Interviewer: The target is a virulence factor domain-containing protein from Actinomycetota, or possibly one domain of it: MSRRRTAELVVIWWRDIPAQVNAQLGRERHQIVLPERFQRAIDRAKRKAGITTAAADVAQWRRRSRPLTGDPAEAAAGEARRLEELYDRSRLARIAANGGHDPAGAESPHDTAPAASSPTPPSPEEIP

The starting minibinder has 75 residues: QEESLLEIIEEIVESLLEIFFPDDDDDDDDDDYPYFYVRLTMNYGGRPFYLYVFLYSRGGRPIYRIVIEERRRRQ

Here is the predicted structure of the unmutated complex.
């Protein structure tokens, strides 16, 4: 194996509902399971979507990752906080009632399930 | 179908491992502990269950743990 451990920030989603954040660099590993309201939203979304078998459930889980910069623990915590703020209770309730699909992002901009793209967050202050 | 609970669980775990640890295009066989867990809903024998699957990668080897919990539902 020539390749060293690659630092990655990984978010696990059920449809458009995030569930946990993982970050790893070498032997450092940091997992943050999002608060229970996210799991409850996922459970409600499954009921709304008519997901009653494990196979159908499994098919909805997605792994989305991007290269990690900086300290893994800080990156995982920051992403978890960002997700908690972005997905407040009312937004989660709407997504869950819609079977796990986020109406704000429901445009489906050809975001084909494998979101292999890893958009770098724009640096709005980076104008030299 | 007469699949045992164990056979159903093995198929589910294989599917999850392909989703969470796509090994075909990754040669990073040394991820120690990014672990994931999922809670799945499953019906078995006419009864609803939660299936908690904990997935690990250690030294390039996938490892999993499973906990099964029957849901209380009125019939």
């Amino acid at each position: 194996m020539s390749r060293r451990r690659t630092a990655e920030l990984v978010v696990i989603w059920w449809r458009d509902i995030p569930a946990q954040v993982n970050a790893q660099l070498g032997r450092e590993r940091h997992q943050i399971v999002l608060p229970e309201r996210f799991q409850r939203a996922i459970d409600r979304a499954k009921r709304k979507a008519g997901i009653t078998t494990a196979a159908a459930d499994v098919a909805q889980w997605r792994r989305r990752s991007r290269p990690l910069t900086g300290d893994p623990a800080e990156a995982a915590a920051g992403e978890a906080r960002r997700l908690e703020e972005l997905y407040d209770r009312s937004r989660l309730a709407r997504i869950a009632a819609n079977g796990g699909h986020d109406p704000a992002g429901a445009e489906s901009p050809h975001d084909t399930a494998p979101a292999a793209s890893s958009p770098t967050p724009p640096s709005p202050e980076e104008i030299p | 179908q007469e699949e045992s609970l164990l056979e159903i669980i093995e198929e589910i775990v294989e599917s999850l491992l392909e989703i969470f640890f796509p090994d075909d295009d990754d040669d990073d066989d040394d991820d120690d502990y990014p672990y994931f867990y999922v809670r799945l809903t499953m019906n078995y024998g006419g009864r609803p269950f939660y299936l908690y699957v904990f997935l690990y990668s250690r030294g390039g080897r996938p490892i999993y743990r499973i906990v099964i919990e029957e849901r209380r539902r009125r019939q």

Where do they meet?

Designer: The binder's first helix and first strand lie against target Ile12, Ala54, Val58 and Trp61, while the loop between them reaches target Asn22, Gln24, Arg29 and Gln31. All structures and outcomes here are predictions, with no measurements behind them.

Interviewer: Each step mutates the best binder so far, the parent sequence. Say whether tryptophan in place of both Tyr33 and Leu40, with leucine in place of Asn43, raises binding.

Designer: It doesn't; predicted binding falls. Leu40, on the first strand, rests against target Asp57 and Val58, where tryptophan may be too bulky. The variant has no reliable placement to check that against.

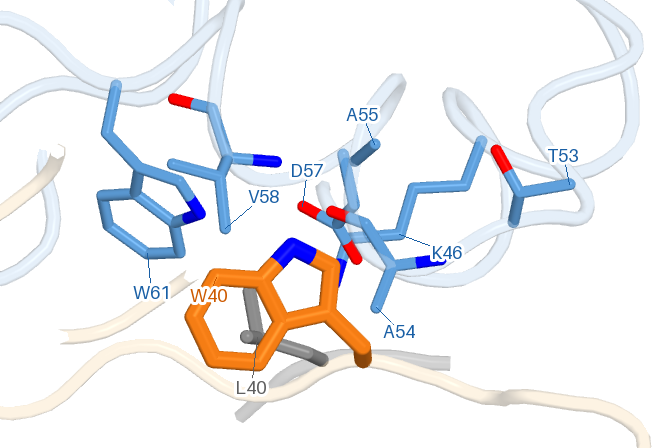
Tryptophan (orange) in place of Leu40 (gray), overlaid on the parent pose, with target Asp57 and Val58 (blue). Throughout, dashed lines are the polar contacts of just the one model drawn; only those that persist from model to model count as bonds in the text.

Interviewer: Is alanine in place of the binder's Ile12 worth pursuing?

Designer: Yes, it is predicted to bind far better and becomes the parent sequence. Isoleucine presses on target Ala54, whereas alanine just grazes Ala54 and Val58. The binder shifts, its Met42 gains target Thr53, and its Arg71 leaves the like-charged target Arg47. A smaller helix residue probably allows better seating.

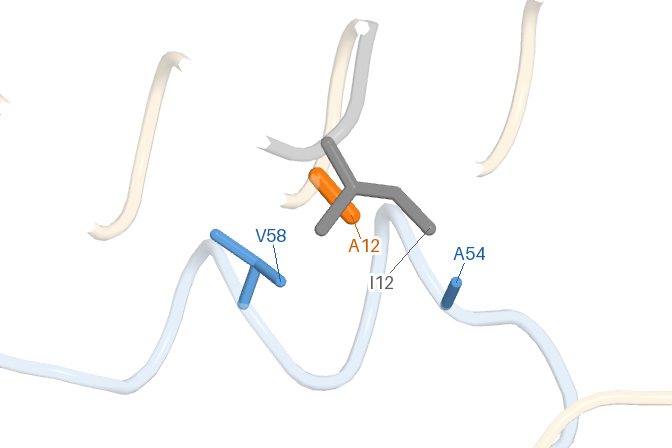
Alanine in place of binder Ile12, with target Ala54 and Val58.

Interviewer: What is the expected outcome of tyrosine in place of both Ile19 and Phe20?

Designer: Probably greatly diminished binding. The pose moves, helix position 19 loosens against target Trp61, and position 20 trades target Ile12 for Arg63. This hydrophobic patch may accommodate the larger, more polar side chains poorly.

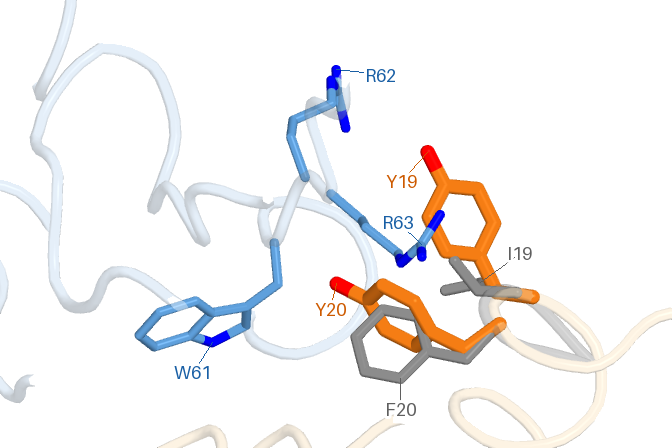
Tyrosines in place of Ile19 and Phe20, with target Trp61, Arg62 and Arg63.

Interviewer: What happens with histidine in place of Phe20 and tyrosine in place of both Pro34 and Phe36?

Designer: Predicted binding gets much weaker. The binder shifts, and the packing of Phe20 on target Ile12 and Phe36 on target Gln20 and Gln31 dwindles. Position 34 stays peripheral. Either phenylalanine could account for the loss.

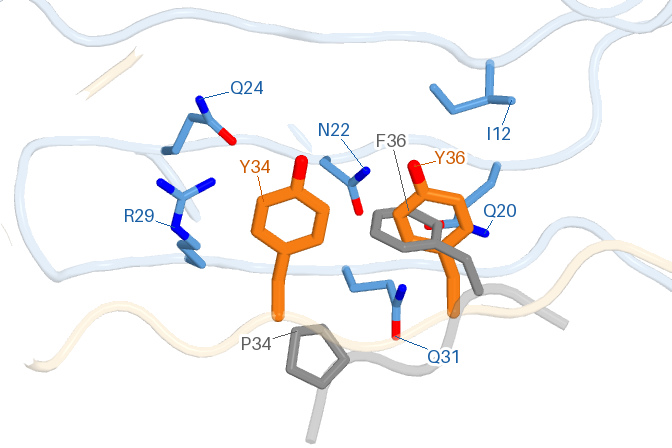
Tyrosines in place of Pro34 and Phe36, with target Gln20, Asn22, Gln24 and Gln31.

Interviewer: Would arginine in place of Ala12 improve our hit?

Designer: No, it is a predicted setback. Arginine makes fuller contact, across target Ala54, Ala55 and Val58, but binder Met42 loses target Thr53. As with isoleucine, bulk here seems to cost contact elsewhere.

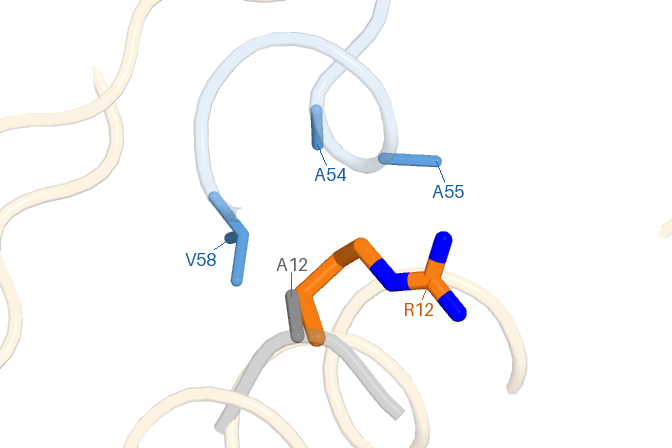
Arginine in place of Ala12, with target Ala54, Ala55 and Val58.

Interviewer: Say whether arginine in place of both Leu16 and Pro34, with tyrosine in place of Leu40, raises binding.

Designer: It doesn't; computed binding drops sharply, and no dependable pose emerges. Both leucines lie against target Val58, and Leu16 also meets target Trp61, so disrupted hydrophobic packing is plausible.

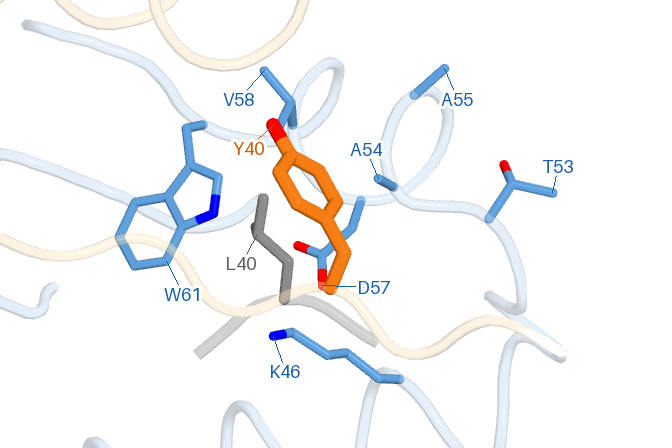
Tyrosine in place of Leu40, overlaid on the parent pose, with target Asp57 and Val58.

Interviewer: Is arginine in place of Leu40, alone, worth pursuing?

Designer: No, it is predicted to bind far worse and cannot be placed with confidence. Although target Asp57 is acidic, this spot beside Val58 apparently needs leucine's compact, nonpolar shape more than an opposite charge.

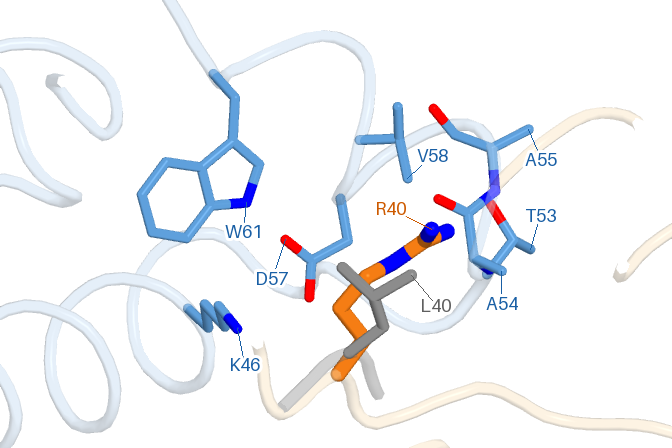
Arginine in place of Leu40, overlaid on the parent pose, with target Asp57 and Val58.

Interviewer: What should we expect from serine in place of both Ile19 and Asn43?

Designer: Probably diminished binding. Position 43 keeps its backbone hydrogen bond to target Thr52, but Ser19 hardly reaches target Trp61. Losing isoleucine's packing on that ring is the likelier cause.

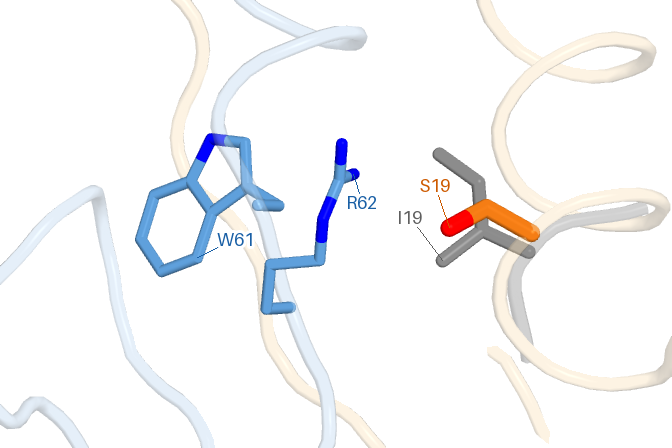
Serine in place of Ile19, with target Trp61 and Arg62.

Interviewer: What happens if we go with asparagine in place of Thr41?

Designer: Nothing really; predicted binding is roughly unchanged, so threonine stays. Asparagine adds hydrogen bonds to the backbone of target Ile51 and Ala54, but packs against target Thr52 instead of Lys46, and binder Met42 loses target Thr53. These changes may cancel.

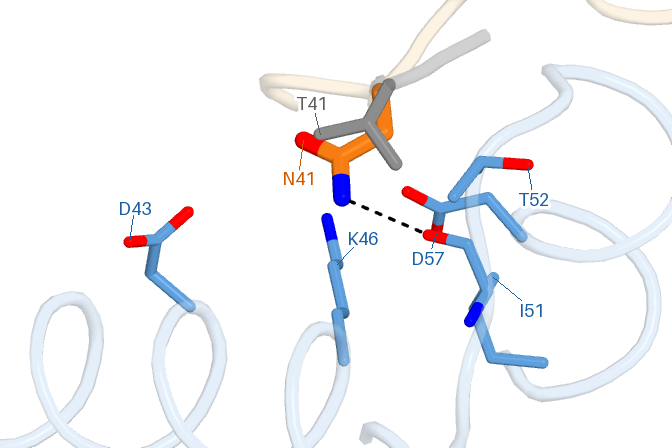
Asparagine in place of Thr41, with target Lys46, Ile51, Thr52 and Asp57.

Interviewer: Would alanine in place of Phe20, arginine in place of Asp29 and lysine in place of Tyr35 improve our hit?

Designer: No, the prediction is a setback. Lys35 gains backbone hydrogen bonds with target Gln20 and Gln31, but position 20 loses target Ile12 and position 29 loses target Arg27. Lost packing and charge repulsion could both contribute.

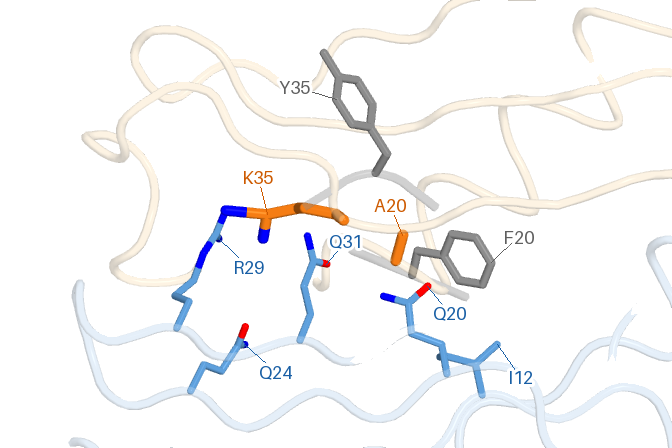
Lysine in place of Tyr35 and alanine in place of Phe20, with target Ile12, Gln20 and Gln31.

Interviewer: Say whether glutamine in place of Asp27, with isoleucine in place of Val38, raises binding.

Designer: It does, by prediction, and both join the parent sequence. Ile38 keeps target Trp61 and also reaches target Ile12, while position 27 gives up a faint contact with target Arg27. As the pose adjusts, binder Pro34 settles against target Asn22 and Gln24. The extra carbon may fill a gap, though neither mutation is isolated.

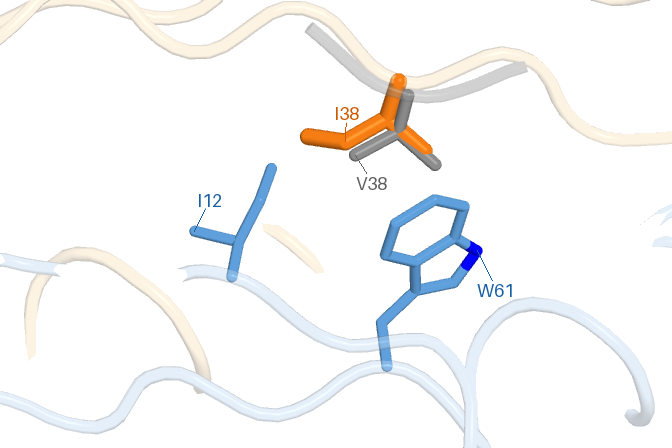
Isoleucine in place of Val38, with target Ile12 and Trp61.

Interviewer: Is aspartate in place of Phe36, with phenylalanine in place of Tyr37 and isoleucine in place of Glu70, worth pursuing?

Designer: No, modelled binding is far worse. In a shifted pose, position 36 exchanges packing on target Val10, Ile12 and Asn22 for a salt bridge to Arg29, probably a poor trade. Phe37 adds packing on target Gln31 and Val33, and position 70 stays off the interface.

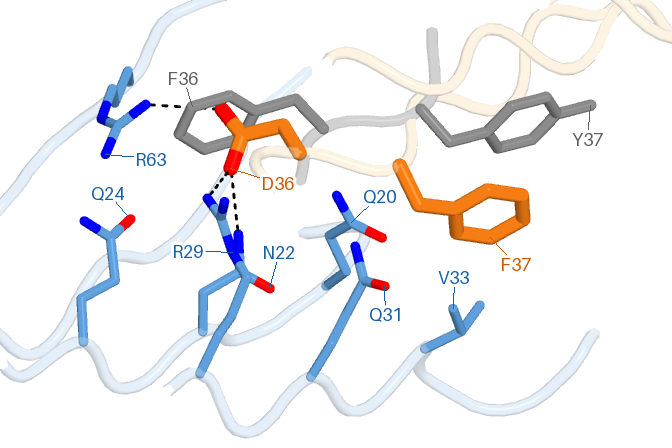
Aspartate in place of Phe36 and phenylalanine in place of Tyr37, with target Arg29, Gln31 and Val33.

Interviewer: What is expected of glutamine in place of Phe20, histidine in place of Gly46 and threonine in place of Pro48?

Designer: Probably much weaker binding, with no trustworthy pose. Of the three, only Phe20 steadily contacts the target, at Ile12, Trp61 and Arg63, making its lost ring the main suspect.

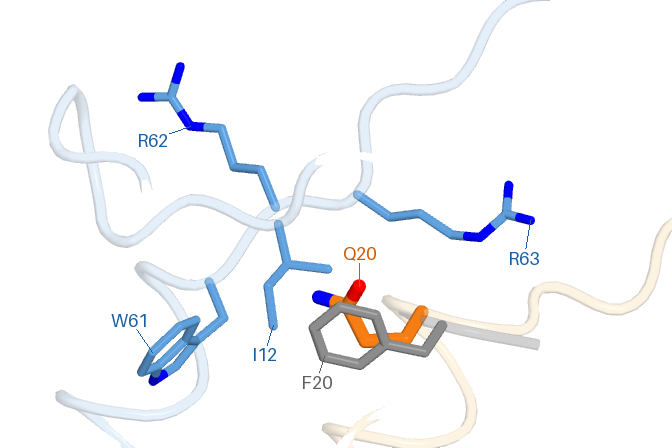
Glutamine in place of Phe20, overlaid on the parent pose, with target Ile12, Trp61 and Arg63.

Interviewer: What happens with glutamate in place of Tyr35?

Designer: Predicted binding hardly moves, so tyrosine stays. Contact with target Gln31 goes, but backbone hydrogen bonds with Gln20 and Asn22 persist, suggesting this loop position works mostly through its backbone.

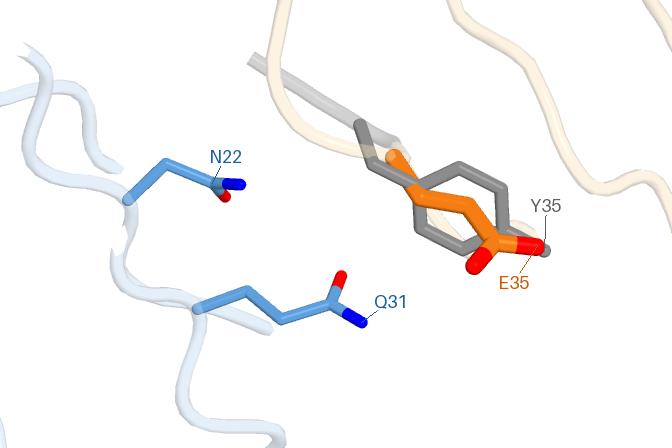
Glutamate in place of Tyr35, with target Asn22 and Gln31.

Interviewer: Would glutamate in place of Asp26 and aspartate in place of Asn43 improve our hit?

Designer: No, it is a lateral change in predicted binding, and neither is kept. Position 26 has no lasting target contact, and position 43 still bonds backbone to backbone with target Thr52, which needs no particular side chain.

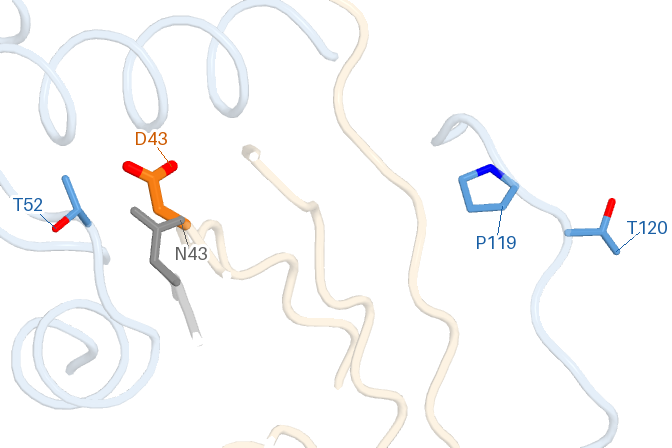
Aspartate in place of Asn43, with target Thr52.

Interviewer: Say whether glutamate in place of Tyr33, with tyrosine in place of both Leu40 and Arg72, raises binding.

Designer: It doesn't; predicted binding falls steeply and the pose is uncertain. Tyr33 only brushes the target and Arg72 has no steady contact, so crowding at position 40 is again plausible.

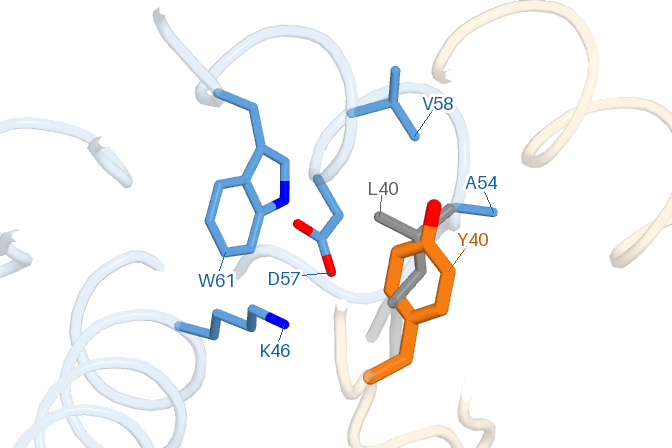
Tyrosine in place of Leu40, with target Asp57, Val58 and Trp61.

Interviewer: Is asparagine in place of Asp32 worth pursuing?

Designer: Not for binding, which is predicted to stay about the same. The loop loses a salt bridge to target Arg29 and a backbone hydrogen bond with target Gln24, so these apparently add little. Aspartate stays.

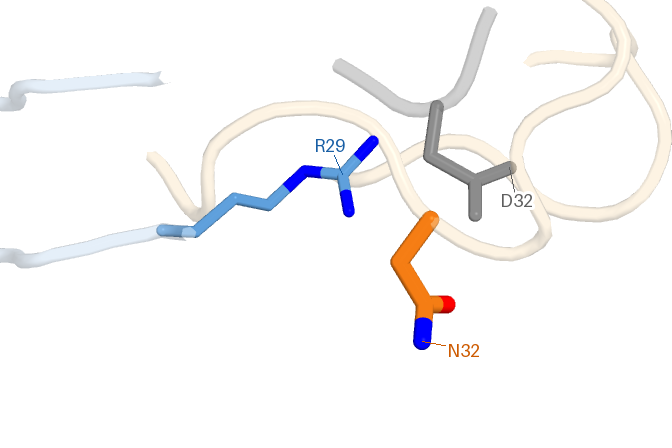
Asparagine in place of Asp32, with target Arg29.

Interviewer: What is the expected outcome of isoleucine in place of Arg39, with arginine in place of both Tyr50 and Ser57?

Designer: Probably improved binding, and all three are kept. Arg50, on the second strand, takes over Arg39's salt bridge to target Asp43. Ile39 retains contact with target Gln39 and Lys46, and its branched side chain may favor the strand. Position 57 stays off the interface. No single mutation can take the credit.

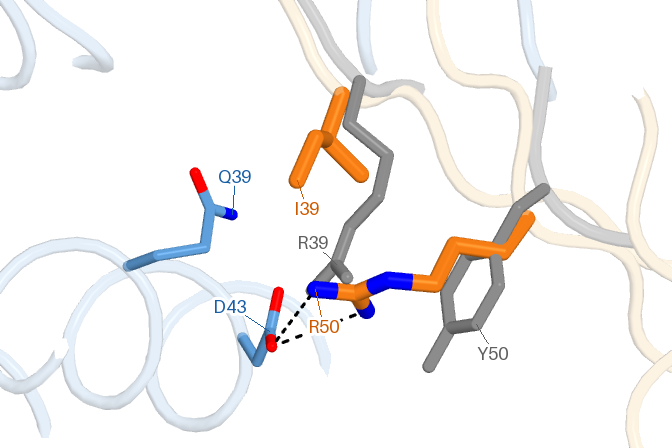
Isoleucine in place of Arg39 and arginine in place of Tyr50, with target Gln39 and Asp43.

Interviewer: Which design is best overall?

Designer: That one, predicted to bind far better than the start, with a confidently modelled interface. It carries Ala12, Gln27, Ile38, Ile39, Arg50 and Arg57: QEESLLEIIEEAVESLLEIFFPDDDDQDDDDDYPYFYIILTMNYGGRPFRLYVFLYRRGGRPIYRIVIEERRRRQ

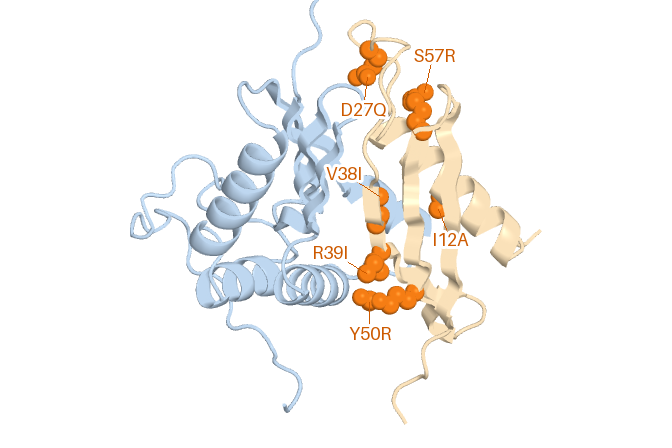
The final complex, with the target pale blue, the binder pale orange and side chains that differ from the start as orange spheres.

Interviewer: What does this target want from a binder?

Designer: The predictions favor a hydrophobic face of binder Leu16, Ile19, Phe20, Phe36, Ile38 and Leu40 over target Val10, Ile12, Val58 and Trp61. Backbone hydrogen bonds along binder positions 35 to 43 support it, as does an arginine near target Asp43. Single mutations argue most clearly for a small residue at binder position 12 and against arginine at 40, while positions 32, 35, 41 and 43 tolerate some polar changes.

With less certainty, since the mutations come in groups, the predictions favor avoiding aromatics at binder position 40 and polar or small replacements elsewhere on that face, even when they offer a new salt bridge.